Mutating a minibinder against UPF0235 protein H0921_06575

The target is UPF0235 protein H0921_06575, from Gemmataceae.

Target sequence: MTTLTVHNHPEGVVVEIWVQPRAKQNAFLGIHDGKWRIALTAPAQQGRANAALMAFLAEWLHLRRSQIVLLRGQTHRHKTLLLRDVTENQLRQHLRSLFSEGE

Starting minibinder: SEEFEDFDDFLDLMFLAGMLYAMRGAKDPEAALELFLEYAGDYSPRQRRMLEEMIAMFRAAQRAQQ

Structure prediction before any mutation:
Amino acid sequence: MTTLTVHNHPEGVVVEIWVQPRAKQNAFLGIHDGKWRIALTAPAQQGRANAALMAFLAEWLHLRRSQIVLLRGQTHRHKTLLLRDVTENQLRQHLRSLFSEGE
Amino acid sequence: SEEFEDFDDFLDLMFLAGMLYAMRGAKDPEAALELFLEYAGDYSPRQRRMLEEMIAMFRAAQRAQQ
Repeated sequence: MTTLTVHNHPEGVVVEIWVQPRAKQNAFLGIHDGKWRIALTAPAQQGRANAALMAFLAEWLHLRRSQIVLLRGQTHRHKTLLLRDVTENQLRQHLRSLFSEGE
Repeated sequence: SEEFEDFDDFLDLMFLAGMLYAMRGAKDPEAALELFLEYAGDYSPRQRRMLEEMIAMFRAAQRAQQ
């Protein structure tokens, strides 16, 4: 059975994320147990990791920050986010374009 | 366009795109690669090979610039 990491939602897609704070580099580290594993340099305290996560995703996925809504996990490493006004296929196309220089 | 969206292909795409993004945006790309190595135990054998090839290519490019 395929373990997709995003779920369709009427307003976009929902993603489950595991945040690793105080890392040496912001990075998408891969997917484990259905969660996007994201390293952030920001500390875990009081919304800093959340703000850093949203900024990272906006830049990496070419979304506006207003498209990224924290649904669950305000104070936990496991976070559930809604990416508004984007489909799974659009995310796949964008990620392919990052991999294919010149396109 | 392809009619199937293979689970393995998508996960590999996300992995490679994430690595490429981290290296292109990093002030210290070596530190970005070391972070991936730190968590390599969670990667599939295919993902490990991709990581190792990217590290080798990055290090070869660094030596060519010297």

All structures and binding outcomes here are predicted by computation, and none has been measured.

The first candidate makes three mutations in the binder: F7L, M14L and L35F. Phe7, in a loop, only grazes target Thr3 and Leu4. Met14, on helix 1, lies against target Phe28, Ile31, Trp36 and Leu95, and Leu35, on helix 2, meets target Leu29. The model suggests that the combination raises affinity, and it becomes the incumbent, the design on which further mutations are made.

Leu7 now touches target Phe99 and forms a backbone hydrogen bond to target Arg96. Leu14 exchanges target Ile31 for Thr5 and Trp60, while Phe35 spreads across target Lys24, Gln25, Ala27, Leu29 and Ala39. Binder Asp8 also gains a backbone hydrogen bond to target Arg92 and a salt bridge to target Arg96. Fuller burial of nonpolar surface probably helps, although no single mutation can be credited.

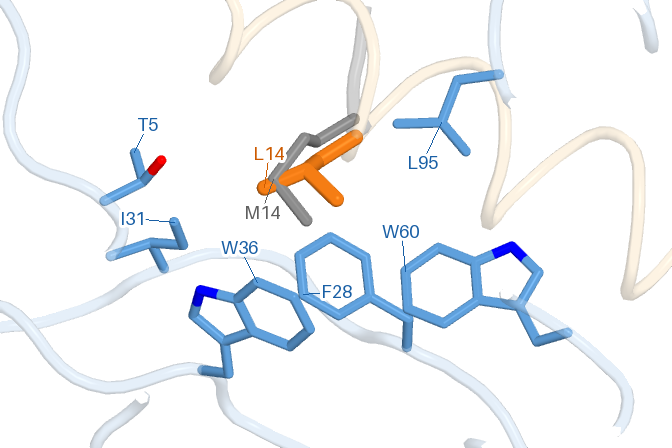
M14L among target Phe28, Trp36, Trp60 and Leu95, with the old side chain gray, the new one orange and target residues blue. The close-ups each come from a single predicted structure, whose polar contacts are dashed; some don't hold up in repeat predictions, and the text doesn't count them.

The next candidate combines L13F, L14I and R24H, all on helix 1. Leu13 rests against target Arg92, Leu95, Arg96 and Phe99, Leu14 occupies the aromatic pocket formed by target Phe28, Trp36 and Trp60, and Arg24 hydrogen bonds to the backbone of target Leu98. The computed verdict is strongly destabilizing for binding, and the incumbent stays. No reliable complex emerges, so new contacts cannot be read. Added bulk at 13, branching near the backbone at 14 or shorter reach at 24 could each be responsible.

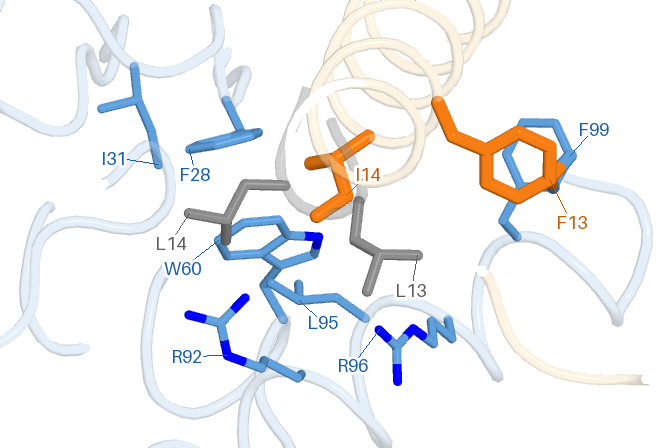
L14I and L13F near target Phe28, Trp60, Arg92, Leu95 and Phe99.

F36Y adds a hydroxyl to a helix 2 ring that touches target Leu29. This candidate is expected to bind about on par with the incumbent and is not adopted. Tyr36 reaches target Ala27 and Phe28 as well, and hydrogen bonds to the latter's backbone. Elsewhere binder Asp8 loses its bonds to target Arg92 and Arg96. Gains and losses may cancel, or the new bond may merely repay the cost of taking the hydroxyl out of water.

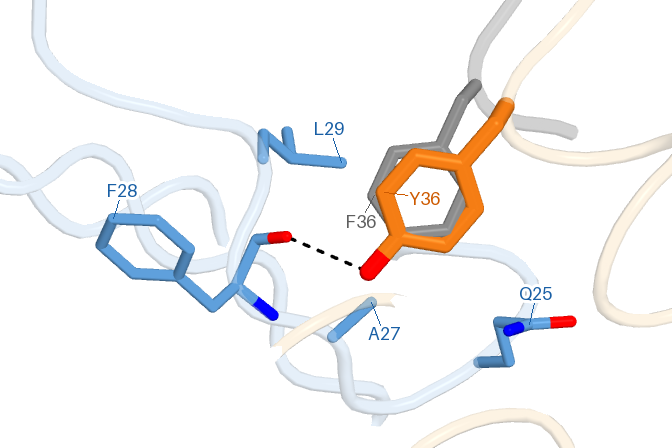
F36Y beside target Gln25, Ala27, Phe28 and Leu29.

L14F places a ring where binder Leu14 contacts target Thr5, Phe28, Trp36, Trp60 and Leu95. The model suggests that this leaves affinity far lower, so leucine stays. The binder can no longer be placed with confidence. A pocket that accepts methionine and leucine probably lacks room for a rigid ring, however well its aromatic lining matches the chemistry.

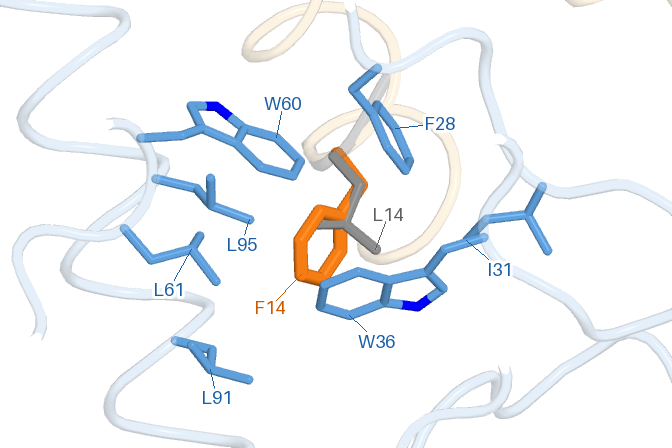
L14F among target Phe28, Ile31, Trp36, Trp60 and Leu95.

F35D substitutes a short acid for the helix 2 ring that covers target Lys24, Gln25, Ala27, Leu29 and Ala39. The change is predicted to be severely destabilizing for binding and is discarded. There is no dependable structure to inspect, but aspartate would cover much less surface and bring a charge to nonpolar side chains. The nearby target Lys24 apparently cannot compensate.

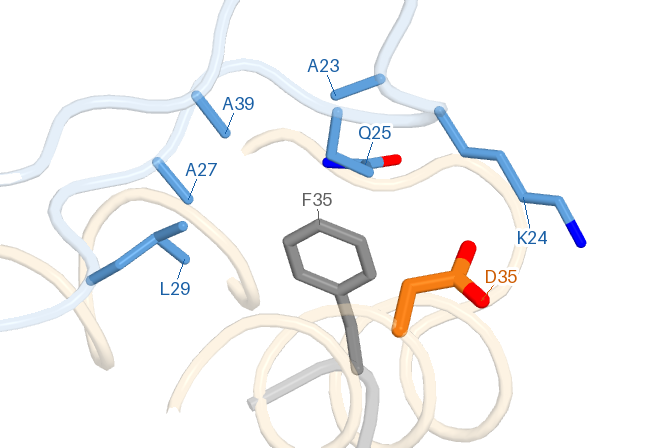
F35D beside target Lys24, Gln25, Ala27, Leu29 and Ala39.

Another candidate joins F10L, A22Y and Q47R. On helix 1, Phe10 nestles among target Thr5, Val6, Glu88, Leu91, Arg92 and Leu95, and Ala22 just brushes target Gln25. Gln47, on helix 3, has no lasting contact. Binding is expected to be much weaker than that of the incumbent, which stands. The docking is uncertain, leaving lost surface at 10 and crowding at 22 as possibilities.

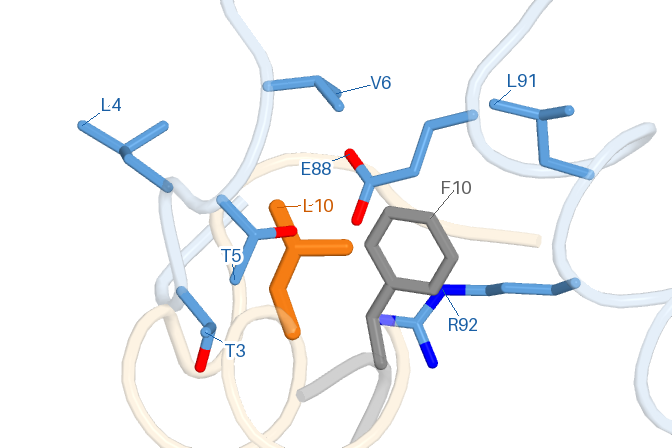
F10L, with the variant laid onto the earlier design's pose, near target Thr5, Val6, Glu88, Leu91 and Arg92.

L14K, L20D and F35M come together. Leu14 fills the aromatic pocket, Leu20 on helix 1 leans on target Phe99, and Phe35 covers the patch around target Ala27 and Leu29. The model suggests a large fall in affinity, and none of the three is kept. No trustworthy arrangement results. Putting charges at two nonpolar contacts is probably costly, and the effect of methionine cannot be separated out.

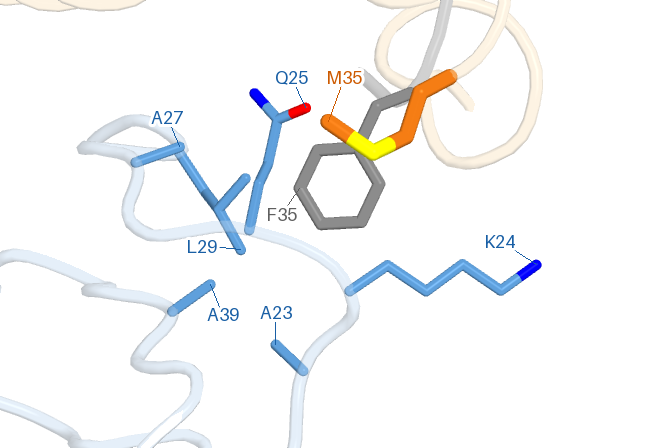
F35M, with the variant laid onto the earlier design's pose, near target Lys24, Ala27, Leu29 and Ala39.

F10M, F15L and A17M all alter helix 1. Phe10 lies between target Val6 and Arg92, Phe15 covers target Gly30, and Ala17 touches target Leu95 and makes a backbone hydrogen bond to target Trp60. The computed verdict is heavily destabilizing for binding, and the set is dropped. No convincing binding mode is found. All the replacements are hydrophobic, so shape is the likelier problem, perhaps the loss of flat rings or a long chain in alanine's small space.

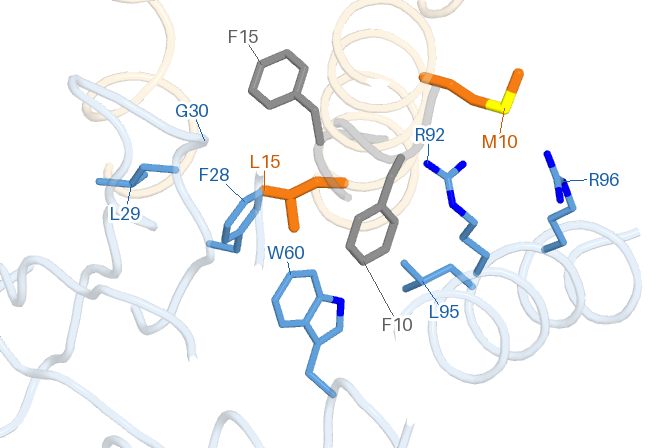
F10M and F15L, with the variant laid onto the earlier design's pose, near target Leu29, Gly30, Arg92 and Leu95.

The following candidate carries F10E, F15T and L20W. Phe10 and Phe15 make the contacts just described, and Leu20 meets target Phe99. Predicted binding is far weaker than the incumbent's, so nothing changes. The complex is too uncertain to interpret, though replacing two rings with polar groups plausibly removes hydrophobic contact, and tryptophan may crowd its neighbors.

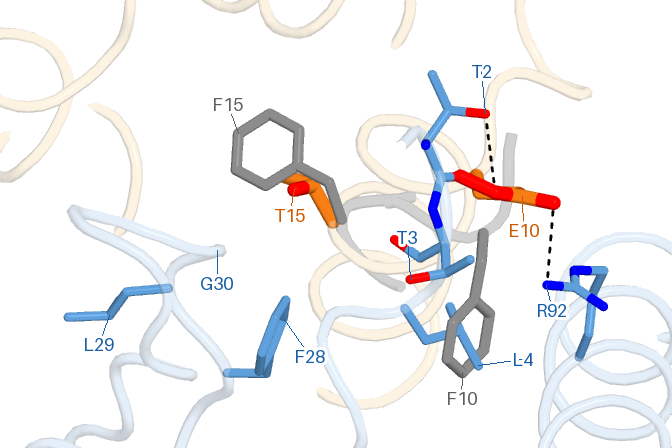
F10E and F15T near target Thr3, Leu4, Leu29, Gly30 and Arg92.

R24F replaces the binder arginine that hydrogen bonds to the backbone of target Leu98. The model suggests that this mutation alone leaves affinity much lower, and arginine is retained. The binder finds no well-defined position. A phenyl ring cannot donate a hydrogen bond, so this polar contact may matter more than its small area implies.

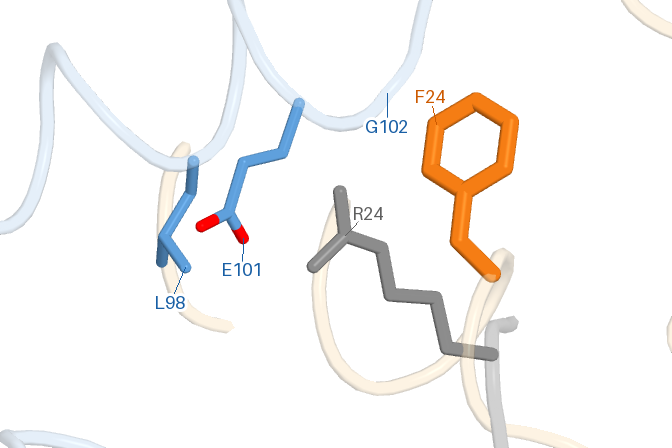
R24F, with the variant laid onto the earlier design's pose, beside target Leu98, Glu101 and Gly102.

F10E is now tried alone, at the ring surrounded by target Thr5, Val6, Glu88, Leu91, Arg92 and Leu95. It is computed to be strongly destabilizing for binding and is rejected. No new contacts can be trusted. Although glutamate could in principle pair with target Arg92, burial of its charge and repulsion from target Glu88 probably outweigh that.

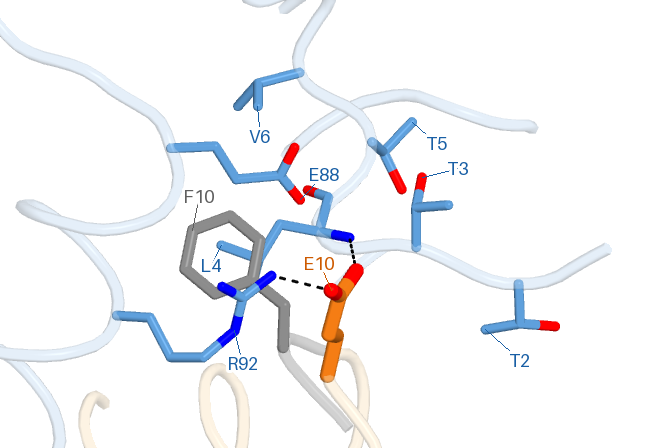
F10E near target Thr5, Val6, Glu88 and Arg92.

E5A removes an acid from a binder loop, at a position with no persistent contact with the target. The variant is expected to bind more strongly than the incumbent and takes its place. Ala5 makes no lasting contact either. Binder Ala17 gains target Phe99, while binder Phe10 loses target Leu91. These shifts do not explain the result, which may reflect an indirect effect on the loop or on charge.

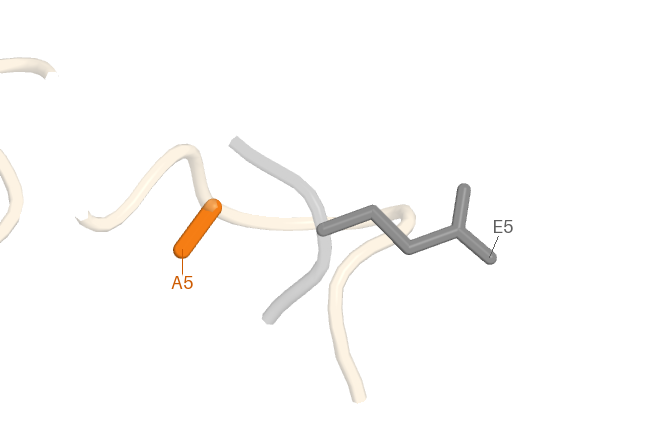
E5A, with the old binder laid onto the new pose and no target residue close enough to be drawn.

L11E, L14N and F36Y are made on this new incumbent. Leu11, on helix 1, touches target Thr5 and Ile31, Leu14 sits in the aromatic pocket, and Phe36 meets target Ala27 and Leu29. The model suggests sharply reduced affinity, and the candidate is set aside. Without a credible complex the cause is inferred: F36Y was about neutral earlier, and a polar amide in the hydrophobic pocket is the leading suspect, though Glu11 may contribute.

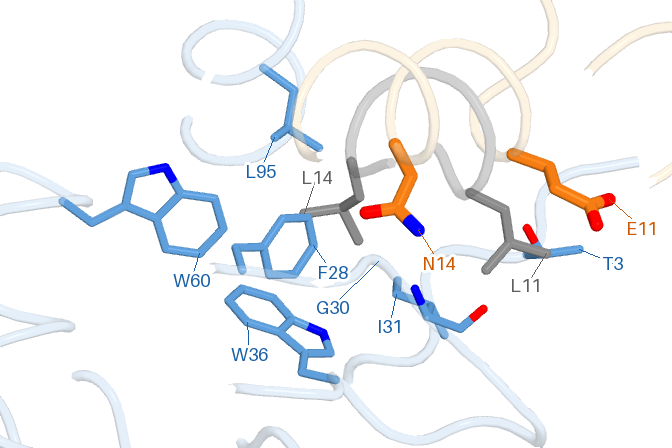
L14N and L11E near target Phe28, Ile31, Trp36, Trp60 and Leu95.

Next come F10L, A26T and F36Y. Phe10 contacts target Val6, Glu88 and Arg92, Ala26 lies in a loop without regular contact, and Phe36 rests on target Ala27 and Leu29. The predicted effect is destabilizing for binding, and the incumbent holds.

Leu10 still occupies its site, also touching target Thr5 and Leu91, and Tyr36 again bonds to the backbone of target Phe28. Other hydrogen bonds appear, but binder Leu7 loses target Phe99, and binder Phe15 loses target Leu29 and Gly30. The added polar contacts apparently do not make up for looser packing.

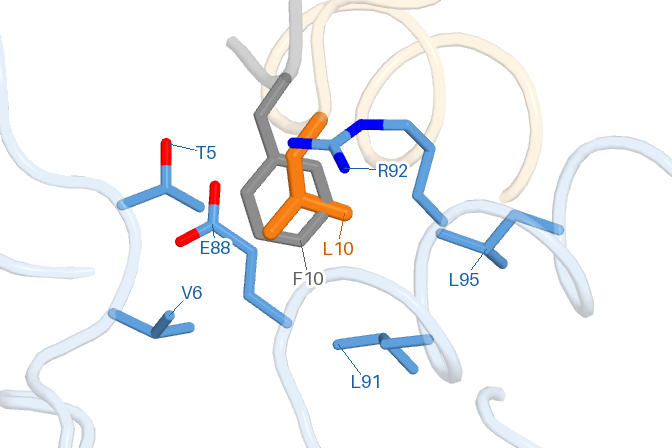
F10L among target Thr5, Val6, Glu88, Leu91, Arg92 and Leu95.

Another candidate combines D8E, L11E and Y21F. Asp8, in a loop, bonds to target Arg92 and Arg96, and Leu11 touches target Thr5 and Ile31. Tyr21, on helix 1, lies against target Phe56, Glu59 and Trp60 and hydrogen bonds to that glutamate. Binding is expected to be stronger than the incumbent's, and all three mutations are carried forward.

Glu8 keeps the backbone hydrogen bond to target Arg92 but lacks the salt bridge, Glu11 keeps only target Ile31, and Phe21 retains the ring's contacts without the hydrogen bond. These losses do not account for the gain. Phenylalanine may be cheaper to bury than tyrosine, but no mutation is isolated. The acceptance of Glu11 strengthens the earlier suspicion of Asn14.

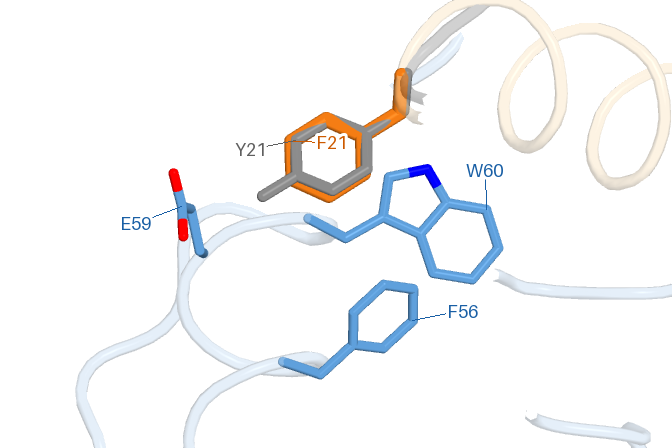
Y21F beside target Phe56, Glu59 and Trp60.

L16I, A22L and G25R all fall on helix 1. Leu16 touches target Phe99, Ala22 skims target Gln25, and Gly25 has no consistent partner. The model suggests that affinity drops, so the mutations are not kept. Ile16 preserves its contact, Leu22 only grazes the target, and Arg25 forms a salt bridge with target Glu59. Binder Phe35 gains target Ala23, but Phe15 loses target Leu29 and Phe36 loses target Ala27. The bridge may be worth too little to offset disturbed packing or isoleucine's lower helix propensity.

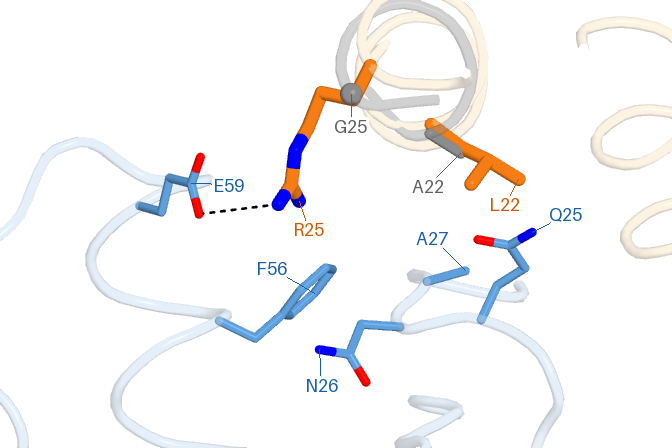
A22L and G25R near target Gln25, Asn26, Ala27, Phe56 and Glu59.

The best design overall carries E5A, F7L, D8E, L11E, M14L, Y21F and L35F. It is predicted to bind far better than the starting minibinder, with a confidently modelled interface.

Final minibinder: SEEFADLEDFEDLLFLAGMLFAMRGAKDPEAALEFFLEYAGDYSPRQRRMLEEMIAMFRAAQRAQQ

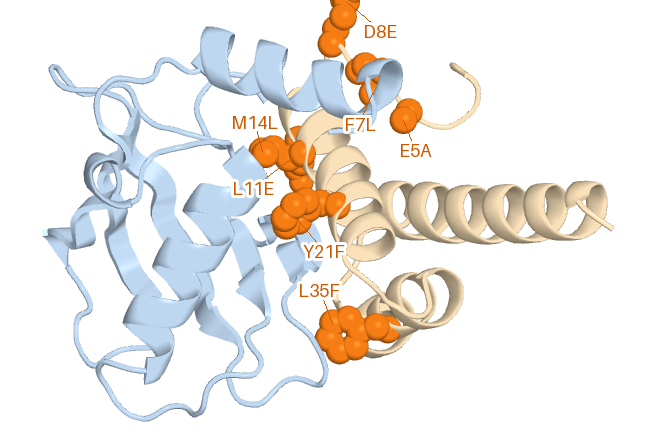
The whole final complex, with the target pale blue, the binder pale orange and the side chains that differ from the start as orange spheres.

The predictions favor a closely fitted hydrophobic face on binder helix 1: phenylalanine at 10 between target Val6 and Arg92, leucine at 14 in the pocket of target Phe28, Trp36 and Trp60, and a ring at 21 against target Phe56. Binder Leu13, Leu16, Ala17 and Leu20 cover the region around target Phe99, although they were varied only in combinations. On helix 2, the favored design spreads aromatic residues at 35, 36 and 39 over target Leu29.

Polar contacts border this core. The predictions favor arginine at binder position 24, reaching the backbone of target Leu98. The best design also pairs binder Glu38 with target Lys24, binder Asp42 with target Arg37, and binder Tyr43 with the backbone of target Leu29. The changes to avoid are acids at 10 or 35, phenylalanine at 14 or 24, and probably polar residues at 14. An extra hydrogen bond or salt bridge does not by itself ensure better predicted binding.